Side-chain changes in an antibody Fv modelled against a carrier domain-containing protein

The target is a carrier domain-containing protein from Paracoccaceae, with the sequence: MTKLDADQVIAWTTKYLTDFLDLPPEAFDLDAEFAALGLDSVDSVIIGGAFEETFNCEIDATLFLRNANLRSLIDDLRQSGLVA

The starting Fv, numbered sequentially along its heavy (H:) and light (L:) chains, is: VH: QVQLTESGPGLVAPSQSLSITCTVSGFSLTDYKVHWVRQPPGKGLEWLVVIWWDDDKYYNSALKSRLSISKDNSKSQVFLKMNSLQTDDTAMYYCARLGNSAYWGQGTTLTVSS VL: DIELTQSPATLSVTPGDSVSLSCRASQSVSSALHWYQQKSHESPRLLIKYAFASMSGIPSRFSGSGSGTDFTLSINSVETEDFGMYFCQQSFSDALTFGGGTKLEIK

Here is the predicted structure of the unmutated complex.
């Protein structure tokens, strides 16, 4: 339906990951690598499910696994048509 | 080492206001959110409010009209205020950092009694 | 706010029994459901985060399962130190909620 706002997705993901990984917000910028911050493959699937429920959308189960950082993730979502 | 410590008045009369302070150490309030949770004697846990590192706030919808939360990052303190106290507000009040790990204060008892 | 309903309210068991505690959410919380243990005069202790991930130091007899709206905490072969209160808590919403609790008591 309506495409998601990139800033909304960035803000949600940043707050979710700071809580999930128990890290300060300055650890996250668009280029901070999820793996270097401690996100593993099980975590990626959990976050993907929370994303779907929060934004009432369907995403590829591998979205957070195949994207190394927020910039890559946003670009991926734009290419798939979910983000404007 | 992460620690949270509650400080409050202990005994308050009905219709008055509660003011309690959470003092934190081992982490910065510019980095982590802090929650308030209460537990009436012999009853379950009731979440009250959260203040995020960027000052976003979210409230228990049933209590929102009586609650306010603020913080002083430089003093490492979070402040809870609850107005119009009634006897059923009698509880243990906790501040907590709830995320990947959970850190709870020891709690402070509030008794609302005439 | 998302309501969490725990059942049963009380479980009376003998040490060595295996039990299951239920938590049902009024709407989907994905996997953002956590289990706490609370003993008398103590702060709550986080046992299981995100439905199934055990915290460090939690005995292996504790396990969690479920997603969406229906969640279970299982305790295989209950030990005497396990008696107390158990609460579920969701973090899917920015406004957290706790279930009403299940009391695990000796028969």
């Amino acid at each position: 339906m309506t495409k998601l706002d990139a800033d909304q997705v960035i803000a949600w993901t940043t707050k979710y990951l700071t809580d999930f990984l128990d890290l300060p917000p300055e650890a996250f910028d668009l280029d901070a690598e999820f793996a270097a911050l401690g996100l593993d493959s099980v975590d990626s699937v959990i976050i993907g499910g929370a994303f779907e429920e929060t934004f009432n959308c369907e995403i590829d189960a591998t979205l957070f696994l195949r994207n190394a950082n927020l910039r890559s993730l946003i670009d991926d979502l734009r290419q798939s048509g979910l983000v404007a | 080492q992460v620690q949270l410590t509650e400080s409050g008045p202990g005994l308050v009369a009905p219709s008055q206001s509660l003011s309690i302070t959470c003092t934190v150490s081992g982490f910065s309030l510019t980095d982590y959110k802090v929650h308030w949770v209460r537990q009436p004697p012999g009853k379950g846990l009731e979440w009250l409010v959260v203040i995020w590192w960027d000052d976003d706030k979210y409230y228990n919808s049933a209590l929102k009209s009586r609650l306010s939360i603020s913080k002083d990052n430089s003093k490492s303190q979070v402040f809870l205020k609850m107005n119009s106290l009634q006897t059923d507000d009698t509880a243990m009040y906790y501040c907590a950092r709830l995320g990947n790990s959970a850190y709870w204060g020891q709690g402070t008892t509030l008794t609302v009694s005439s | 706010d998302i309501e969490l309903t725990q059942s049963p309210a009380t479980l009376s068991v003998t040490p060595g029994d295996s039990v299951s505690l239920s938590c049902r959410a009024s709407q989907s919380v994905s996997s953002a459901l956590h289990w706490y243990q609370q003993k008398s005069h103590e702060s709550p202790r986080l046992l299981i985060k995100y439905a199934f991930a055990s915290m460090s130091g939690i005995p292996s007899r504790f396990s969690g399962s479920g997603s969406g709206t229906d969640f279970t905490l299982s305790i295989n072969s209950v030990e005497t130190e396990d008696f107390g209160m158990y609460f579920c808590q969701q973090s899917f919403s920015d406004a957290l909620t706790f279930g009403g609790g299940t009391k695990l008591e000796i028969k």

All structures and effects on binding described here are computed predictions, not measurements.

The first mutant combines H:p.Asp31Tyr, H:p.Ser101Gln and L:p.Tyr50Asp. In CDR-H1, H:Asp31 rests on target Pro24 and Pro25 near Glu26 (unprefixed residues are the target's). H:Ser101 in CDR-H3 grazes Asp22, and L:Tyr50 in CDR-L2 packs against Phe20 and Ile46. Predicted binding is weaker, with no reliable pose, and the starting Fv remains the working design. A carboxylate probably suits the hydrophobic Phe20 and Ile46 poorly, but the three effects cannot be separated.

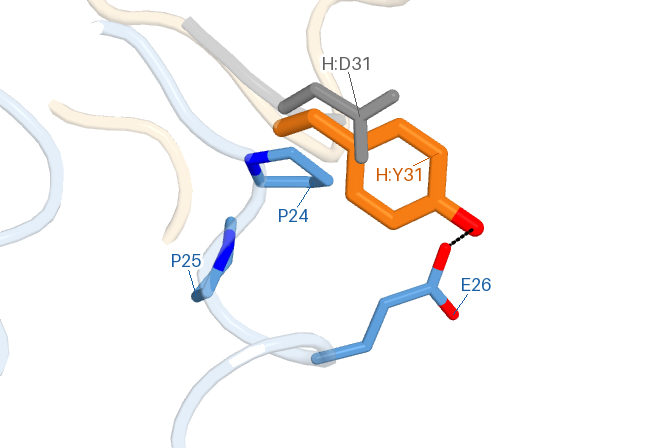
H:p.Asp31Tyr beside Pro24, Pro25 and Glu26, with the old side chain gray, the new one orange and target residues blue. These views use one predicted model apiece and draw its polar contacts as dashes; the discussion ignores those that don't recur across predictions.

L:p.Phe92Arg replaces a CDR-L3 ring that lies against the helical residues Ala50 and Glu53. Predicted binding is essentially unchanged, and the change is not kept. Arginine packs on Glu53 and forms a salt bridge with it, but the Ala50 contact disappears, as does that between L:Phe52 and Ile46. The gain and losses may cancel.

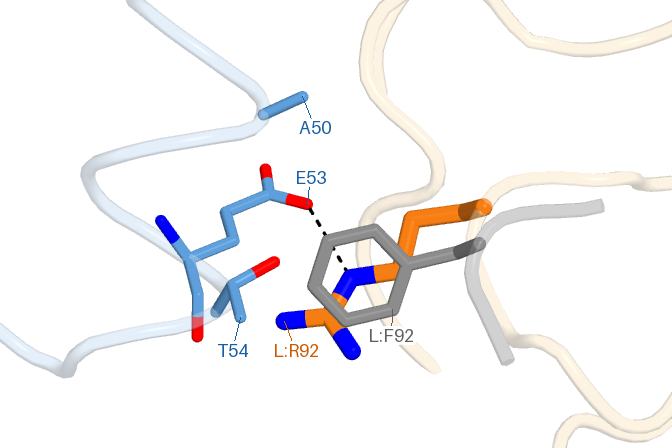
L:p.Phe92Arg with target Ala50, Glu53 and Thr54.

In CDR-H2, H:p.Asp54Gln neutralizes a residue that forms a salt bridge with Lys15. The mutant has reduced predicted binding and is discarded. It cannot be placed confidently on the target, which suggests that an amide is a poor substitute for the charge, even with H:Asp56 still available to the lysine.

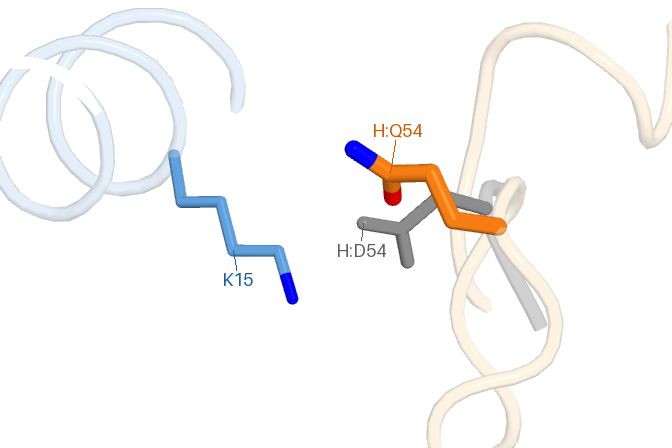
H:p.Asp54Gln, laid onto the earlier pose, with target Lys15.

The same lysine packs against H:Trp52, the site of H:p.Trp52Ile. Predicted binding is weaker, so tryptophan stays. No dependable pose emerges. A broad indole can support a lysine's long side chain, and the smaller, branched isoleucine probably cannot offer the same surface.

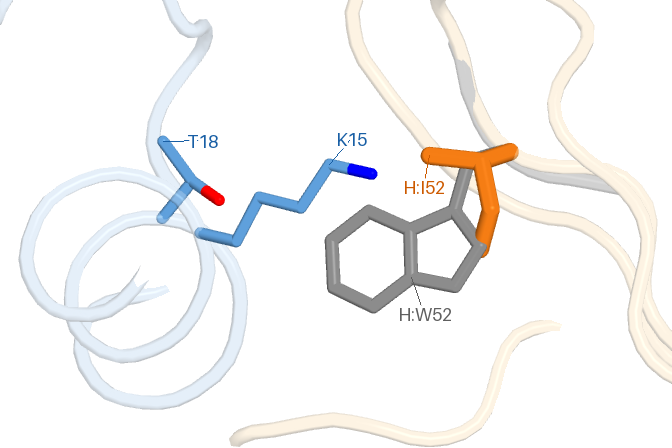
H:p.Trp52Ile, laid onto the earlier pose, with target Lys15 and Thr18.

H:p.Asp31Phe returns to the aspartate that touches Pro24 and Pro25 and sits near the like charge of Glu26. Predicted binding is reduced, the placement is uncertain, and the change is dropped. Removing a repulsion and offering the prolines a ring might seem favorable, so the contacts do not explain this. Both mutants with an aromatic residue here lose ground, though only this one isolates the position.

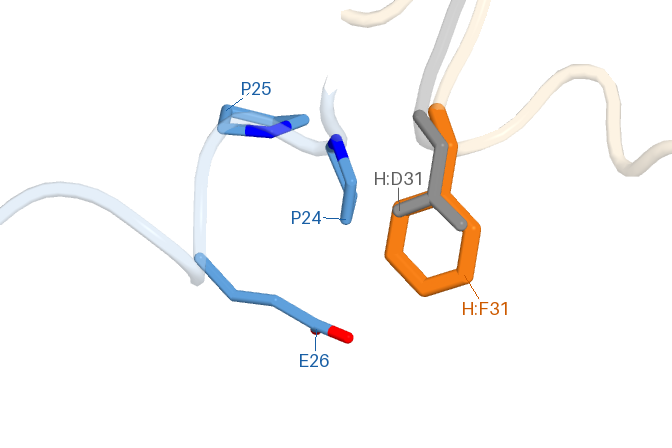
H:p.Asp31Phe with target Pro24, Pro25 and Glu26.

L:p.Phe92Lys puts another cation in place of the ring against Ala50 and Glu53. The result is weaker predicted binding, and phenylalanine is retained. The model finds no convincing arrangement. Since arginine is tolerated, charge alone is evidently insufficient; the flat guanidinium may replace some of the ring's packing where lysine cannot.

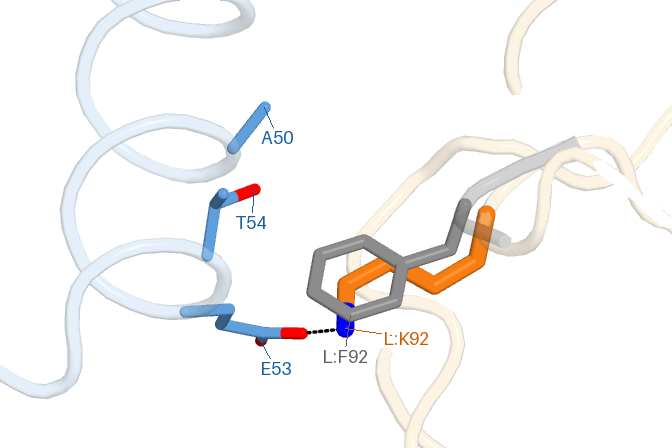
L:p.Phe92Lys with target Ala50, Glu53 and Thr54.

H:p.Trp53Tyr shrinks the CDR-H2 aromatic residue that contacts Lys15 and Pro25. Predicted binding is reduced, leaving the working design as it was. With no trustworthy pose, one can only infer that the larger indole spans these two target residues better than a phenol does.

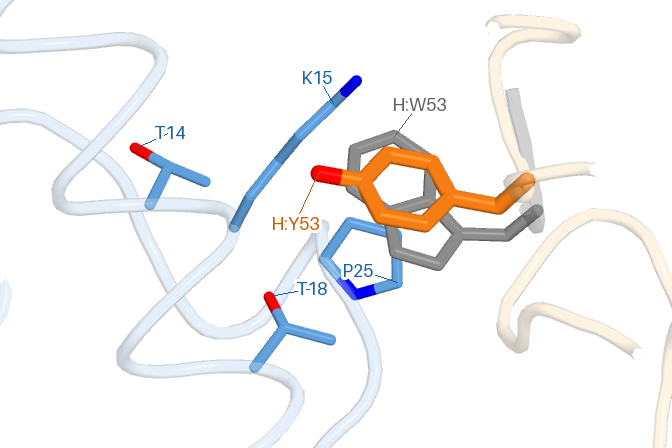
H:p.Trp53Tyr with target Thr14, Lys15, Thr18 and Pro25.

In CDR-H1, H:p.Lys33Tyr removes a lysine that both packs against Asp19 and forms a salt bridge with it. Predicted binding is weaker and the mutant is set aside. Its position on the target is unresolved, plausibly because tyrosine leaves the aspartate without a countercharge.

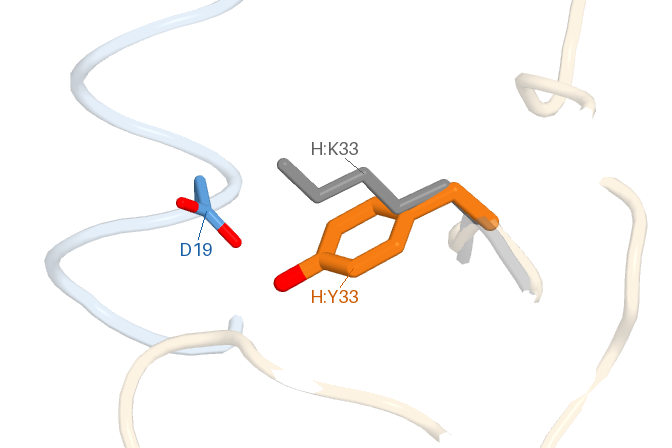
H:p.Lys33Tyr, laid onto the earlier pose, with target Asp19.

L:p.Ala53Met lengthens a CDR-L2 residue that has no consistent contact with the target. Predicted binding is improved, and this mutant becomes the working design. Methionine lightly touches Asp43 and Ile46, while H:Lys33 loses its packing on Asp19 but keeps the salt bridge. The flexible side chain may extend the hydrophobic cover that L:Tyr50 and L:Phe52 give Ile46, although such light contacts are only a partial explanation.

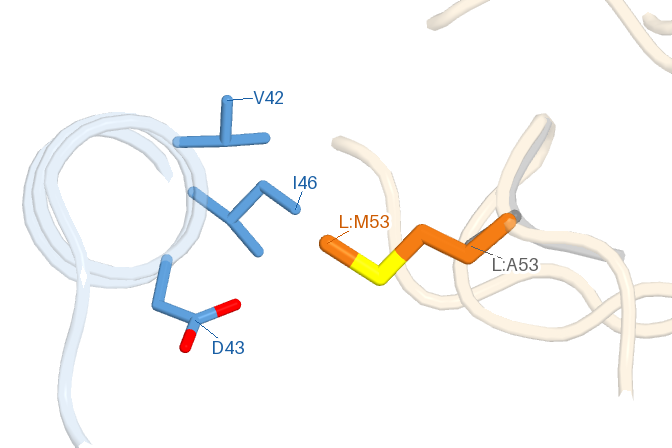
L:p.Ala53Met with target Val42, Asp43 and Ile46.

H:p.Tyr32Ile alters a CDR-H1 residue that hydrogen bonds to the backbone of Asp22 and packs on Asp22 and Leu23, both in a target loop. Predicted binding is much weaker, and the change is rejected. No credible pose remains. Isoleucine has neither the hydroxyl nor the ring, and either loss could loosen the hold on this loop.

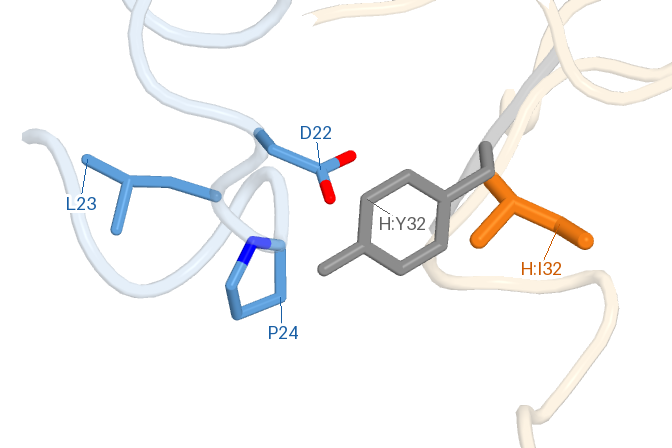
H:p.Tyr32Ile with target Asp22, Leu23 and Pro24.

In CDR-L1, L:p.Ala32Asn replaces an alanine that does not steadily engage the target. Predicted binding is much stronger, and the change joins L:Met53 in the working design. Asparagine hydrogen bonds to the helical Tyr16 and packs against it. Its short amide appears to have the reach and polarity to recruit a further target residue without sacrificing an existing contact.

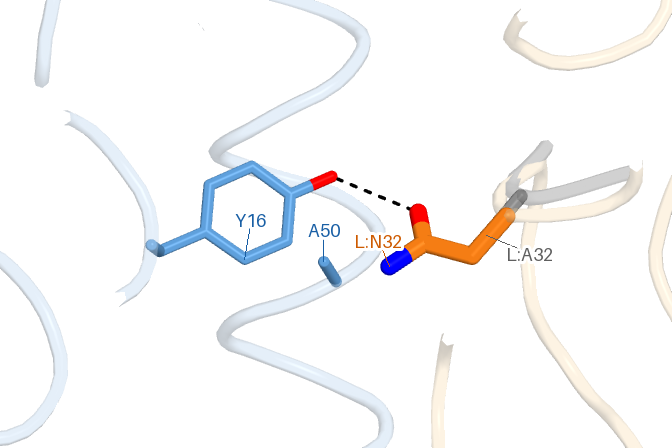
L:p.Ala32Asn with target Tyr16 and Ala50.

The next mutant carries H:p.Tyr32Asp, H:p.Trp53Ser and L:p.Phe92Tyr. In the working design, H:Tyr32 holds Asp22 and Leu23, H:Trp53 covers Lys15, Thr18 and Pro25, and L:Phe92 lies on Glu53. Predicted binding is greatly reduced, and none of the changes is kept. The complex is not modelled with confidence. Losing two large rings and placing an acid near Asp22 are likely causes, consistent with the single changes at those heavy-chain positions, but no individual share can be assigned.

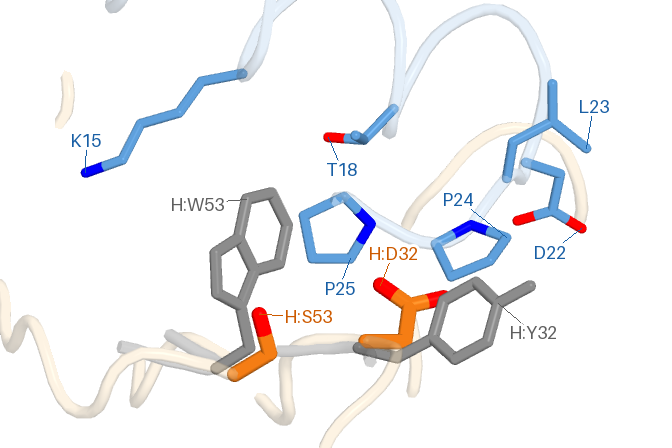
H:p.Tyr32Asp and H:p.Trp53Ser, laid onto the earlier pose, with target Lys15, Thr18, Asp22, Leu23, Pro24 and Pro25.

H:p.Ser101Lys, L:p.Ser30Ala and L:p.Leu96Tyr are also made together. H:Ser101 skims Asp22, L:Ser30 in CDR-L1 hydrogen bonds to the backbone of Ala50, and L:Leu96 in CDR-L3 has no stable contact. Predicted binding is stronger, and all three enter the working design. The new contacts are faint: H:Lys101 with Asp22, L:Ala30 with Gly49, Ala50 and Glu53, and L:Tyr96 with Asp19. The lysine's charge may suit this acidic surface, but it forms no salt bridge and a hydrogen bond is lost, so the gain has no clear source.

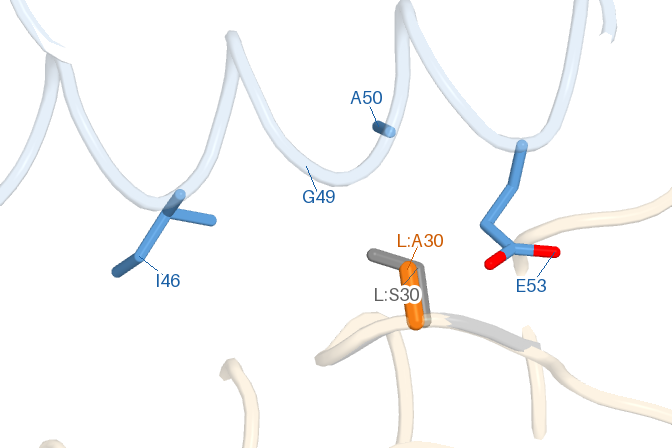
L:p.Ser30Ala with target Ile46, Gly49, Ala50 and Glu53.

L:p.Ser28Arg exchanges a CDR-L1 serine that hydrogen bonds to Glu53. Predicted binding is about the same, and serine stays. Arginine packs against Glu53 and forms a salt bridge, yet as at L:92 this brings no clear benefit. The cost of desolvating and ordering a long side chain may offset the attraction.

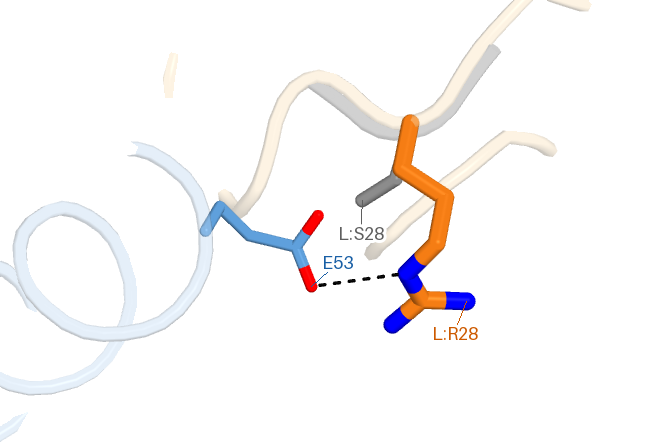
L:p.Ser28Arg with target Glu53.

In CDR-H3, H:p.Arg97Asn removes the residue that forms a salt bridge with Asp22. Predicted binding is reduced, so arginine is retained. Asparagine makes no lasting target contact, and H:Tyr32 loses both its hydrogen bond and its packing with Asp22, although L:Phe92 gains a contact with Thr54. The arginine therefore seems to help position the target loop for the tyrosine.

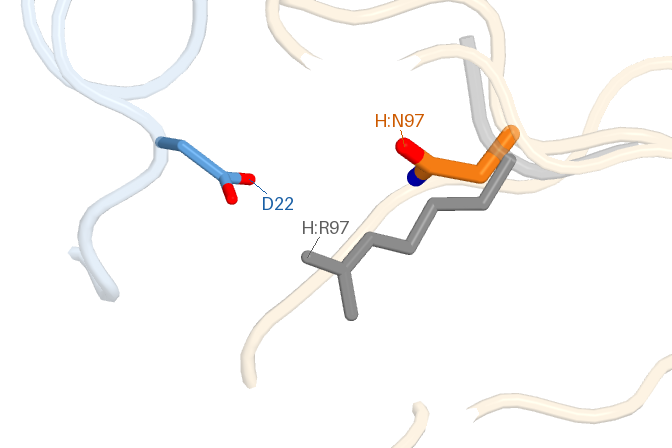
H:p.Arg97Asn with target Asp22.

The best design carries H:p.Ser101Lys, L:p.Ser30Ala, L:p.Ala32Asn, L:p.Ala53Met and L:p.Leu96Tyr. Its interface is modelled confidently, and its predicted binding is much stronger than that of the starting Fv. Its sequence is: VH: QVQLTESGPGLVAPSQSLSITCTVSGFSLTDYKVHWVRQPPGKGLEWLVVIWWDDDKYYNSALKSRLSISKDNSKSQVFLKMNSLQTDDTAMYYCARLGNKAYWGQGTTLTVSS VL: DIELTQSPATLSVTPGDSVSLSCRASQSVASNLHWYQQKSHESPRLLIKYAFMSMSGIPSRFSGSGSGTDFTLSINSVETEDFGMYFCQQSFSDAYTFGGGTKLEIK

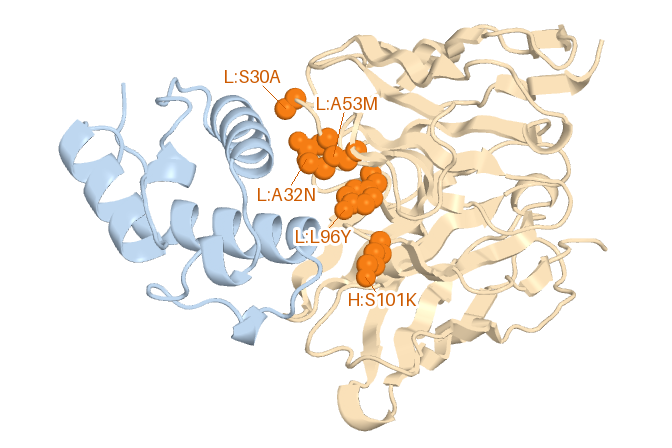
The whole final complex, with the target pale blue, the binder pale orange and side chains that differ from the start as orange spheres.

Against this target, the predictions favor a heavy chain that combines complementary charges with large rings. Lys15 is best met by the acids H:Asp54 and H:Asp56 and the tryptophans H:Trp52 and H:Trp53, and Asp19 by the cation H:Lys33. The Asp22 loop calls for H:Arg97 together with H:Tyr32. H:Asn100, never varied, adds modelled hydrogen bonds to the backbones of Asp19 and Phe20.

On the light chain, the predictions favor a short amide at L:32 facing Tyr16, the largest gain from a single change, and methionine at L:53 beside the aromatic L:Tyr50 and L:Phe52, which cover Phe20, Val42 and Ile46. Salt bridges to Glu53 offer no clear advantage over L:Ser28 and L:Phe92. The changes to avoid are neutralizing the established charge pairs, shrinking the heavy-chain rings, and placing phenylalanine at H:31 or lysine at L:92. Predicted affinity gains most clearly where a small residue with no steady contact is extended to reach the target.